# A nanobody loop against RuvA

The surface this nanobody covers on bacterial RuvA is made of β-strands and the loops beside them, with exposed backbone, nonpolar side chains and arginines. The target sequence may represent just one domain of the protein. Every structure here, and every gain, loss or tie, is computed rather than measured.

Target: MLNIRAPHVWIVRVQGESMRDAGIYDGGVLIVDRSITARTGQIVLAYVDNQPLVKRLAKAPDDRWLLESAHPDYKTITPDQYGSIDVFGVVTWDLTKHVR

Starting nanobody: QVQLVESGGGLAKPGGSLRLSCVATGTISSINDGGWYRQAPGKDRELVAEITADGSTQYADSVKGRFTISRDDAKNAVYLQMSDLKSEDTAVYYCNIILVGRSPNVDMFNDYWGQGTRVTVSS

The predicted pose of the binder on its target:
Amino acid sequence: MLNIRAPHVWIVRVQGESMRDAGIYDGGVLIVDRSITARTGQIVLAYVDNQPLVKRLAKAPDDRWLLESAHPDYKTITPDQYGSIDVFGVVTWDLTKHVR
Amino acid sequence: QVQLVESGGGLAKPGGSLRLSCVATGTISSINDGGWYRQAPGKDRELVAEITADGSTQYADSVKGRFTISRDDAKNAVYLQMSDLKSEDTAVYYCNIILVGRSPNVDMFNDYWGQGTRVTVSS
Repeated sequence: MLNIRAPHVWIVRVQGESMRDAGIYDGGVLIVDRSITARTGQIVLAYVDNQPLVKRLAKAPDDRWLLESAHPDYKTITPDQYGSIDVFGVVTWDLTKHVR
Repeated sequence: QVQLVESGGGLAKPGGSLRLSCVATGTISSINDGGWYRQAPGKDRELVAEITADGSTQYADSVKGRFTISRDDAKNAVYLQMSDLKSEDTAVYYCNIILVGRSPNVDMFNDYWGQGTRVTVSS
């Protein structure tokens, strides 16, 4: 159920192709919900060294977050590659072509 | 924390003028869109005026030629100049601002509403 009026709900326009194989394209519009506790396998907006990125969340063997892309040319971001990570919110909807 | 600071409402006589202001504070994000909505007792909230990122404006038919929306991006503010006020303009007026934070990988939009400013037009 789409609820865009809540203060924890953000609209995010994506730039680039790193999540193409998850159906998220350049210029795509996402609904991001900050009230949901992020879990492995979900697509999230996360700040990685203060840069916001849209990636799939996964766990490293040491229980730290991995950030997976959905595109063959984009590498997984591993814990050794970031100094800080803050999961901003969980992507709940992907709206294409007709989103404001 | 973002806050919308509304001002300029109050009591006016028919034919009078008021200027509503709405300033977004607590953010470095920019206004993408701004607008004013109103709600009279017993009625649904309706759009009065909006102004988009490119400066385009739209107005409800009931206010065209009497109301002017404008924006000041340096102040993160949206204004509604209300002229030739009529009794049917009596309502609570709500500011709506969509802010955008831009980055190389995403643009992030959030929608903010003011608490409402009462405008009463009576003789």

Residues are numbered sequentially along each chain, without an antibody numbering scheme. At the start, the nanobody's CDR3 loop lies along the target strand around W10 to R13 and reaches across to the target's L45, P52, L53 and F88. All the replacements below are in CDR3. Each variant is built from, and compared with, the current lead, meaning the best design so far.

## 1. N105H, D107Y and F109K

Binder residues N105, D107 and F109 pair through backbone hydrogen bonds with the target's Q15, R13 and I11, respectively. What happens when all their side chains change at once?

The variant is predicted to bind much worse. It has no reliable pose, so the loss cannot be traced to any one replacement.

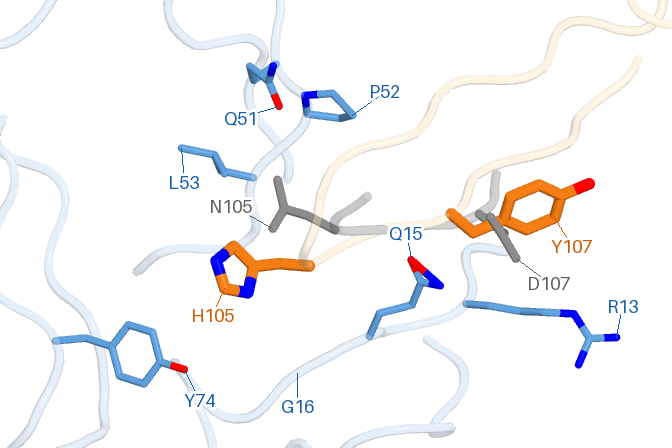
N105H and D107Y near target R13, Q15 and L53, with old side chains in gray, new ones in orange and target residues in blue. The close-ups each come from a single predicted structure, whose polar contacts are dashed; the discussion ignores those that don't recur across predictions.

## 2. V106I

V106 rests against the target's V12 and P52. What does one more carbon do here?

It is predicted to destabilize the complex. Isoleucine touches target P52 and L53 but leaves V12, while binder S103 loses P52 and N105 loses L53. The longer branch probably nudges the neighboring loop out of place.

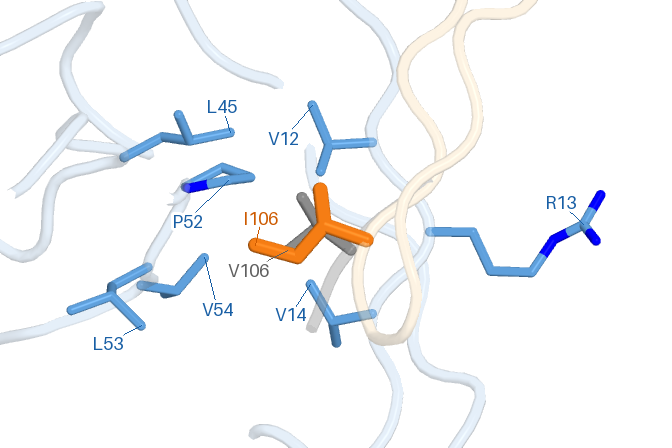
V106I with target V12, P52 and L53.

## 3. D107W and N110F

D107 hydrogen-bonds to the target's Q15 as well as pairing with R13, and N110 lies against target W10. How do aromatic rings fare at these polar positions?

Predicted binding falls sharply. No dependable pose emerges, which leaves each ring's part unclear.

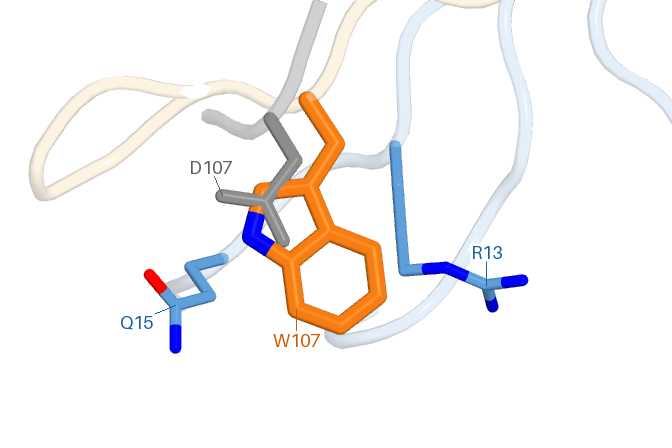
D107W beside target R13 and Q15.

## 4. G101W and F109Y

G101 has no lasting target contact, while F109 lies against the target's I11 and R13. What follows from adding an indole and a hydroxyl?

The pair is predicted to stabilize the complex greatly, and the variant becomes the current lead. W101 meets target W10, and Y109 keeps its backbone bond and packing with I11, though no longer packing against R13. Burying more of W10 is a plausible source of the gain, but neither replacement is tested alone.

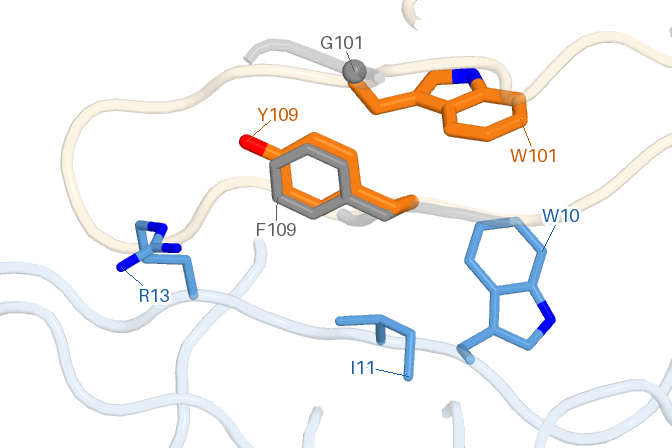
G101W and F109Y with target W10, I11 and R13.

## 5. N105I and V106G

N105 touches the target's L53, and V106 touches V12 and P52. Can the nonpolar bulk move one position along the loop?

This variant is predicted to bind far worse. I105 reaches target V12, M19, L45 and P52, but G106 only grazes the surface. Despite some new contacts elsewhere, binder S103 loses P52 and M108 loses L45, suggesting that isoleucine next door cannot do the valine's job.

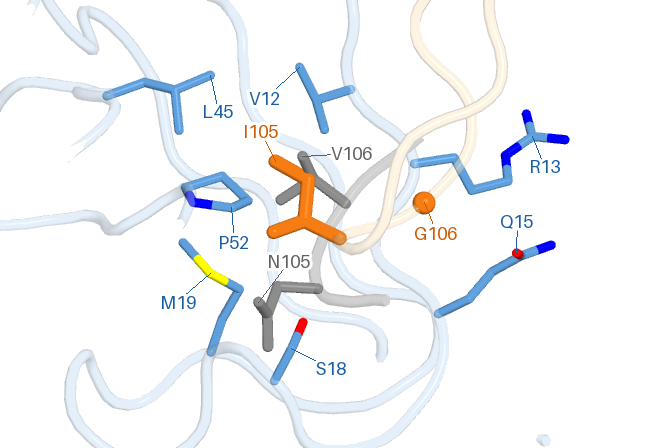
N105I and V106G among target V12, M19, L45 and P52.

## 6. D107Y and D111Y

D107 hydrogen-bonds to the target's Q15, and in the current lead D111 forms a salt bridge with target R5. What if both acids become tyrosines?

Predicted binding is essentially unchanged, and the lead stays. Y107 retains the backbone bond to R13 and leans on Q15. Y111 lies against target I4 and R5, and the binder's framework Y37 gains a hydrogen bond to R5. These contacts may offset the polar ones lost.

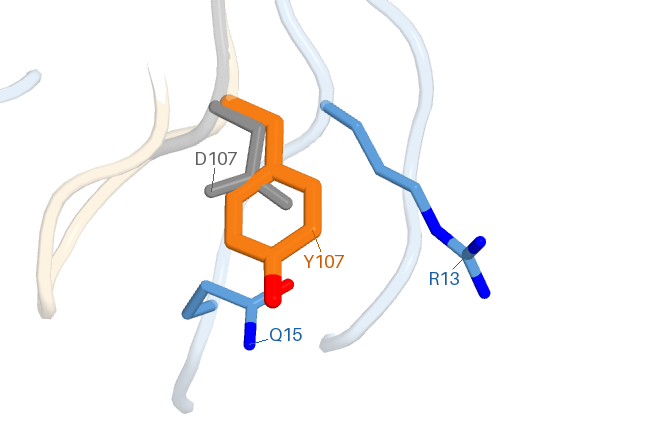
D107Y beside target R13 and Q15.

## 7. P104S and N105F

P104 skims the target's Q15 and Q51, while N105 pairs with Q15 and touches L53. Does it matter if the proline goes and a ring arrives beside it?

The variant is predicted to bind about as well as the lead, and is not kept. S104 remains peripheral, and F105 makes the same contacts as asparagine. A backbone hydrogen bond needs no particular side chain, which may explain the tolerance.

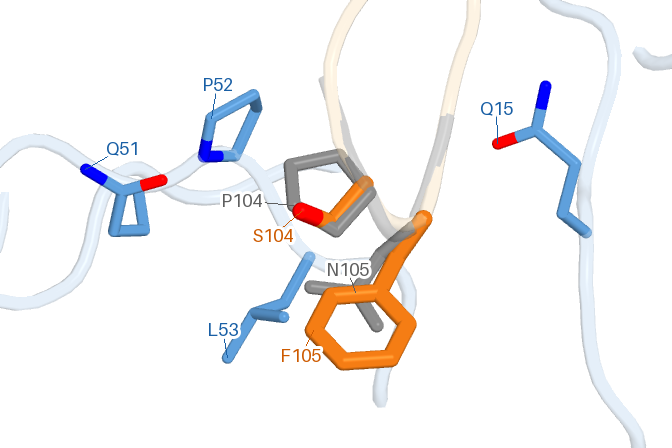
P104S and N105F near target Q15, Q51 and L53.

## 8. N110W

In the current lead, N110 hydrogen-bonds to the backbone of target V9 and rests on W10. How does a tryptophan suit this spot?

It is predicted to destabilize the complex severely, and the model finds no convincing pose. The indole may be too large to sit so close to the target backbone.

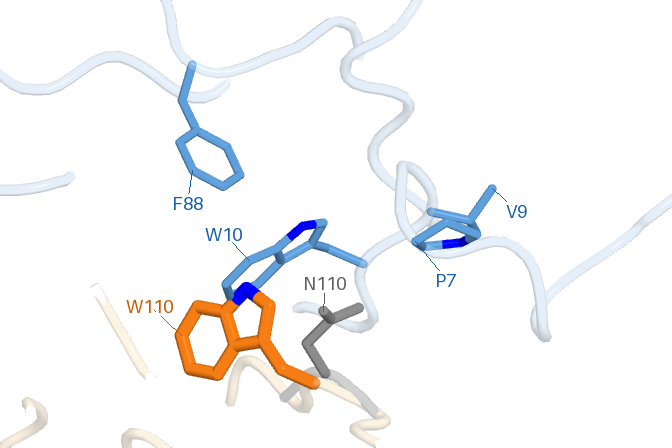
N110W laid onto the current lead's pose, with target P7, V9 and W10.

## 9. Y109V and N110F

Y109 covers the target's I11, and N110 bonds to the V9 backbone. What comes of shrinking one and enlarging the other?

The complex is predicted to be much less stable, and its arrangement is uncertain. Valine offers less surface and phenylalanine cannot donate a side-chain hydrogen bond, so either could contribute.

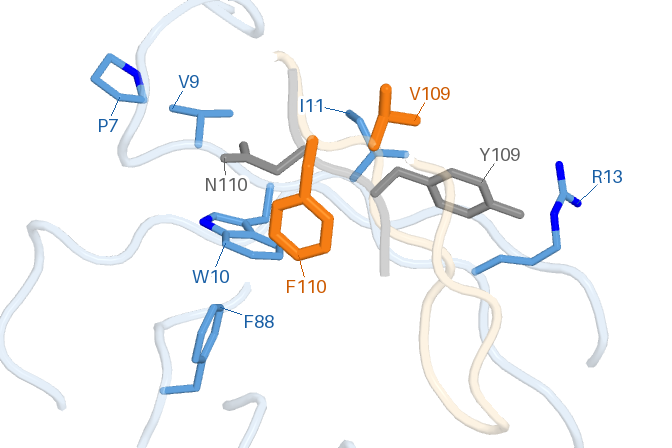
Y109V and N110F laid onto the current lead's pose, with target V9, W10 and I11.

## 10. V106F

V106 still sits against the target's V12 and P52. How does a flat ring compare with its short branch?

The variant is predicted to bind worse. F106 keeps both partners and adds target M19, and some contacts appear farther along the loop. However, binder S103, N105 and M108 lose P52, L53 and L45, respectively. As with isoleucine, extra bulk seems to cost the neighbors their fit.

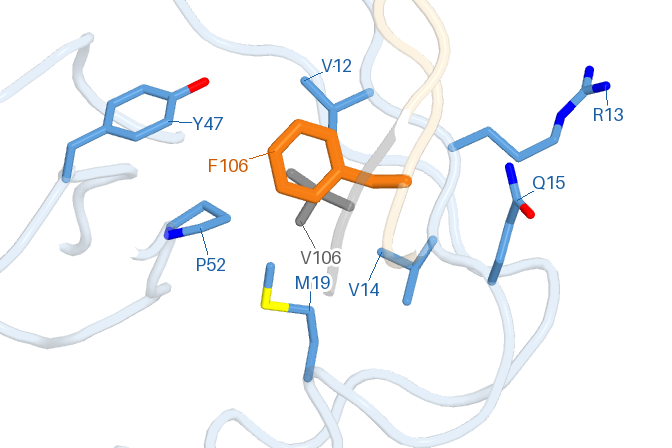
V106F with target V12, M19 and P52.

## 11. P104R, Y109H and D111S

P104 brushes the target's Q15 and Q51, Y109 covers I11, and D111 pairs with R5. What does this set of polar replacements do?

Together they are predicted to destabilize the complex. R104 stays marginal, H109 preserves the I11 contacts, and S111 touches R5 without a salt bridge. Binder N105 gains a hydrogen bond to the target's P52 backbone. Losing an acid and adding an arginine near an arginine-bearing surface may hurt, though the effects cannot be separated.

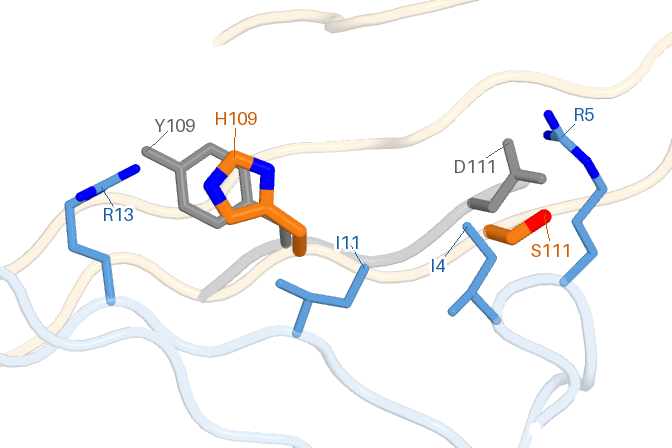
Y109H and D111S with target R5, I11 and R13.

## 12. N110I and D111F

N110 bonds to the target's V9 backbone, and D111 to its R5. Can nonpolar packing stand in for these interactions?

The prediction is for much weaker binding. I110 still touches target W10 and F111 reaches I4 and I11, but both polar links are gone. Since a ring at 111 was tolerated in variant 6, suspicion falls more on the lost hydrogen bond at 110.

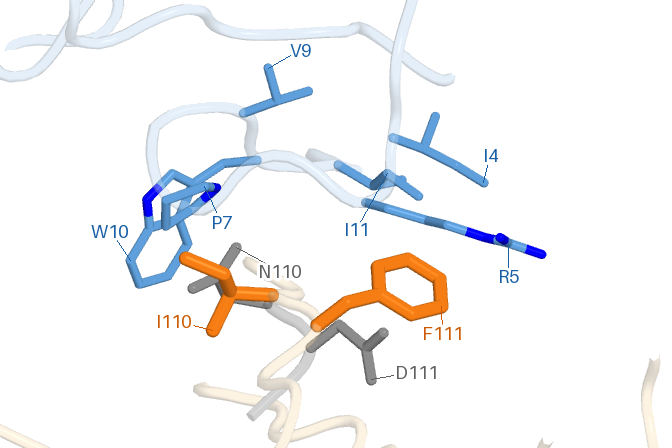
N110I and D111F with target I4, V9, W10 and I11.

## 13. D107L

D107 lies by the target's R13 and hydrogen-bonds to Q15. Will leucine, similar in shape but nonpolar, serve?

This single replacement is predicted to destabilize the complex greatly, leaving no trustworthy pose. Leucine may be a poor match for these polar neighbors. Yet tyrosine was tolerated here alongside D111Y, so the charge is not always required.

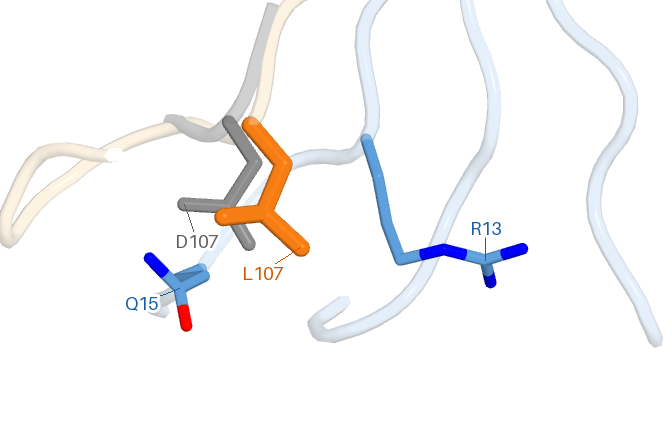
D107L beside target R13 and Q15.

## 14. N110H

N110 combines a hydrogen bond to the target's V9 backbone with contact on W10. What does an imidazole make of this site?

The variant is predicted to bind better and becomes the current lead. H110 hydrogen-bonds to the backbones of target P7 and V9 and nestles against P7 and W10. Histidine appears to add packing while remaining polar and compact, a combination that phenylalanine, isoleucine and tryptophan lack.

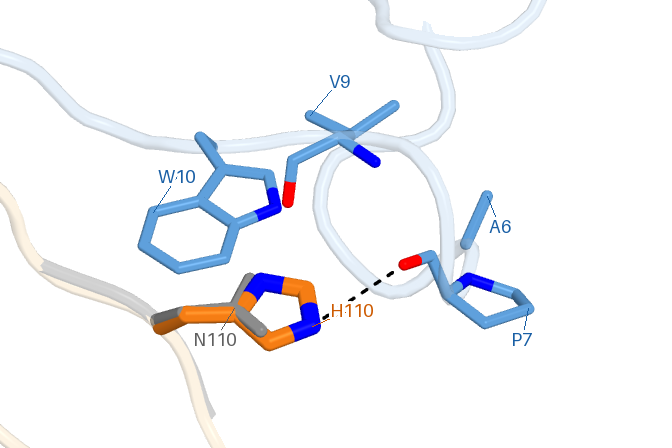
N110H with target P7, V9 and W10.

## 15. S103P and V106A

S103 touches the target's P52. V106 now contacts V12, L45 and P52, and its backbone bonds to Q15. How does the loop respond to a proline and a shorter side chain?

A large loss of stability is predicted. Both new residues make only glancing contact, and binder N105 and M108 lose target L53 and L45, although a few contacts form elsewhere. Alanine probably underfills the valine's site, and proline may also distort the loop.

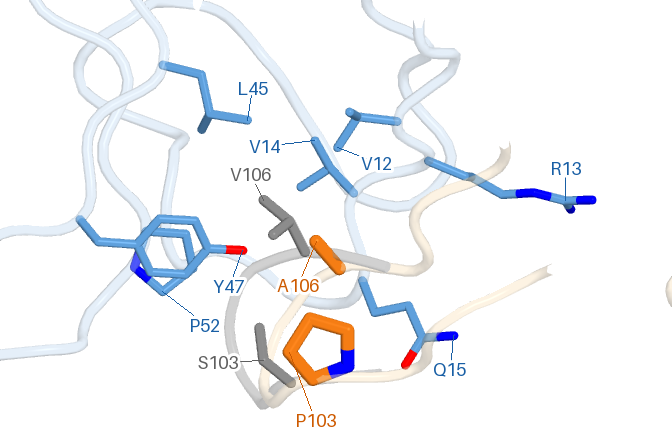
S103P and V106A near target V12, L45, Y47 and P52.

## 16. I98M, N105Y and D111F

In the current lead, neither I98 nor D111 holds a steady target contact, while N105 pairs with the target's Q15 and touches L53. What do larger side chains do here?

They are predicted to stabilize the complex, and this variant takes the lead. M98 just grazes target I11, Y105 keeps the asparagine's contacts, and F111 lies on I4 and R5. Binder V106 gains L53, and M108 gains Y47 and P52. Broader packing likely helps, with no single replacement shown to be responsible.

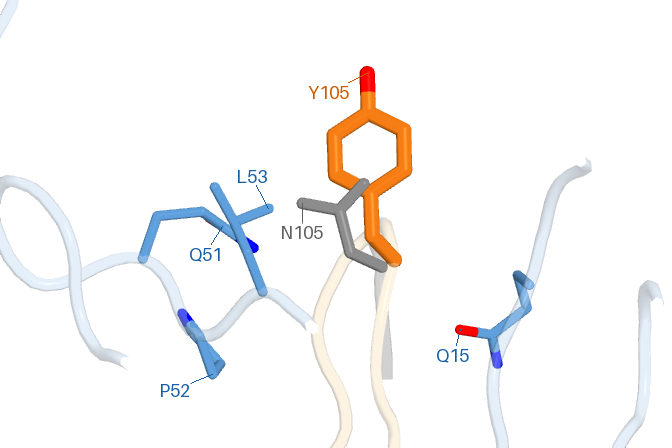
N105Y with target Q15, P52 and L53.

## 17. Y112F

Y112 makes only faint contact with the target's W10. Does its hydroxyl matter?

Predicted stability hardly moves, so tyrosine stays. F112 has no persistent target contact, as expected of a position at the margin.

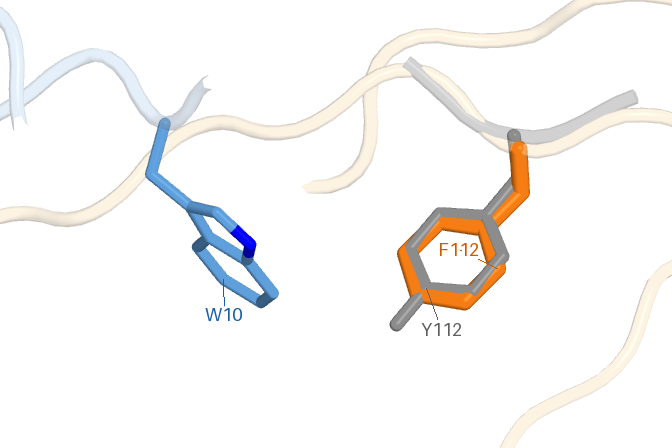
Y112F near target W10.

## 18. S103F and D107G

S103 touches the target's P52, and D107 bonds to R13 and Q15. What happens when one gains a ring and the other loses its side chain?

The variant is predicted to bind worse. F103 keeps P52 and bonds to Q15 through its backbone, while G107 retains only the pairing with R13. Binder V106 also loses its Q15 bond and L53 contact, suggesting a loosening of the loop's center.

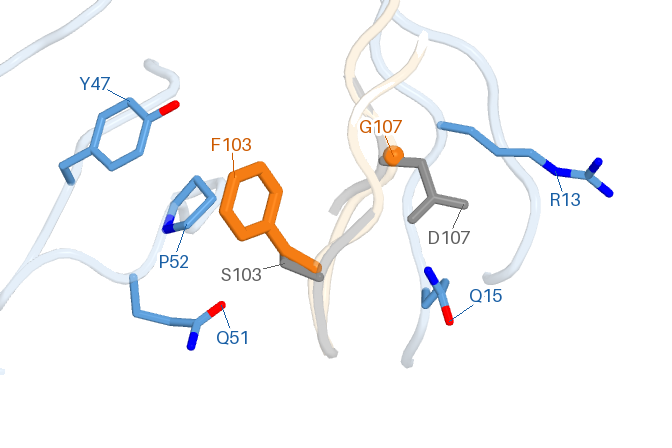
S103F and D107G with target R13, Q15 and P52.

## 19. W101R, Y105F and F111L

W101 lies on the target's W10, Y105 on L53, and F111 on I4 and R5. How does the interface take a change to each ring?

The combination is predicted to destabilize the complex. F105 preserves the tyrosine's contacts, but R101 leaves W10 and merely brushes target Y47. L111 touches only R5, and binder N96 loses its hydrogen bond to that arginine. Reduced packing at 101 and 111 is the likelier cause.

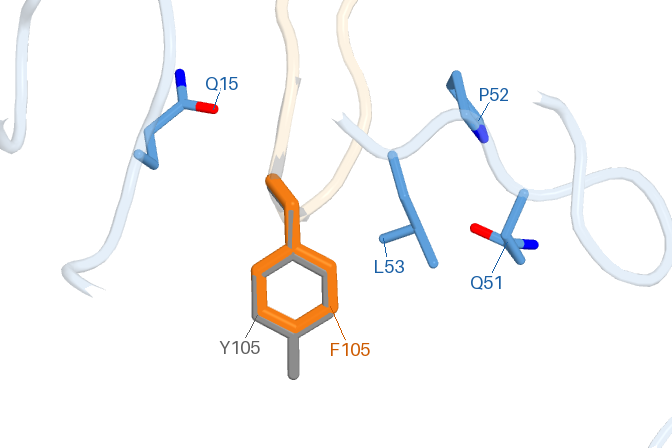
Y105F with target Q15, P52 and L53.

## What this target wants

The best design overall is variant 16, carrying I98M, G101W, N105Y, F109Y, N110H and D111F. It is predicted to bind far better than the starting nanobody, with a confidently modelled interface.

Final nanobody: QVQLVESGGGLAKPGGSLRLSCVATGTISSINDGGWYRQAPGKDRELVAEITADGSTQYADSVKGRFTISRDDAKNAVYLQMSDLKSEDTAVYYCNIMLVWRSPYVDMYHFYWGQGTRVTVSS

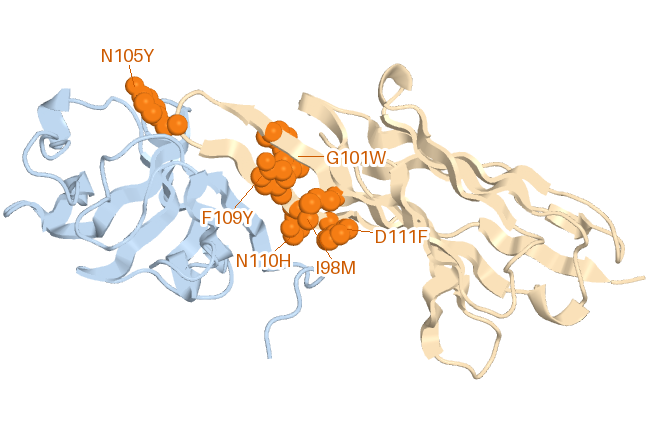
The final complex, with the target in pale blue, the binder in pale orange and side chains that differ from the start as orange spheres.

The predictions favor a CDR3 whose backbone pairs with the target's Q15, R13 and I11 through binder positions 105, 107 and 109. Position 105 accepts asparagine or an aromatic ring. Aspartate is the safest choice at 107, and the best design has tyrosine at 109.

They also favor valine at binder position 106, against target L45, P52 and L53, and a compact hydrogen-bonding residue at 110, best of all histidine, beside target P7, V9 and W10. Binder M108, never varied, spans the nonpolar surface from target W10 to F88. Around this core, the favored combinations put tryptophan at 101 against target W10 and phenylalanine at 111 against I4 and R5, with binder Y37 and N96 also bonding to R5.

The predictions argue against larger or smaller side chains at 106, leucine at 107, and bulky or purely nonpolar residues at 110. New contacts deserve caution when they cost neighboring residues their own.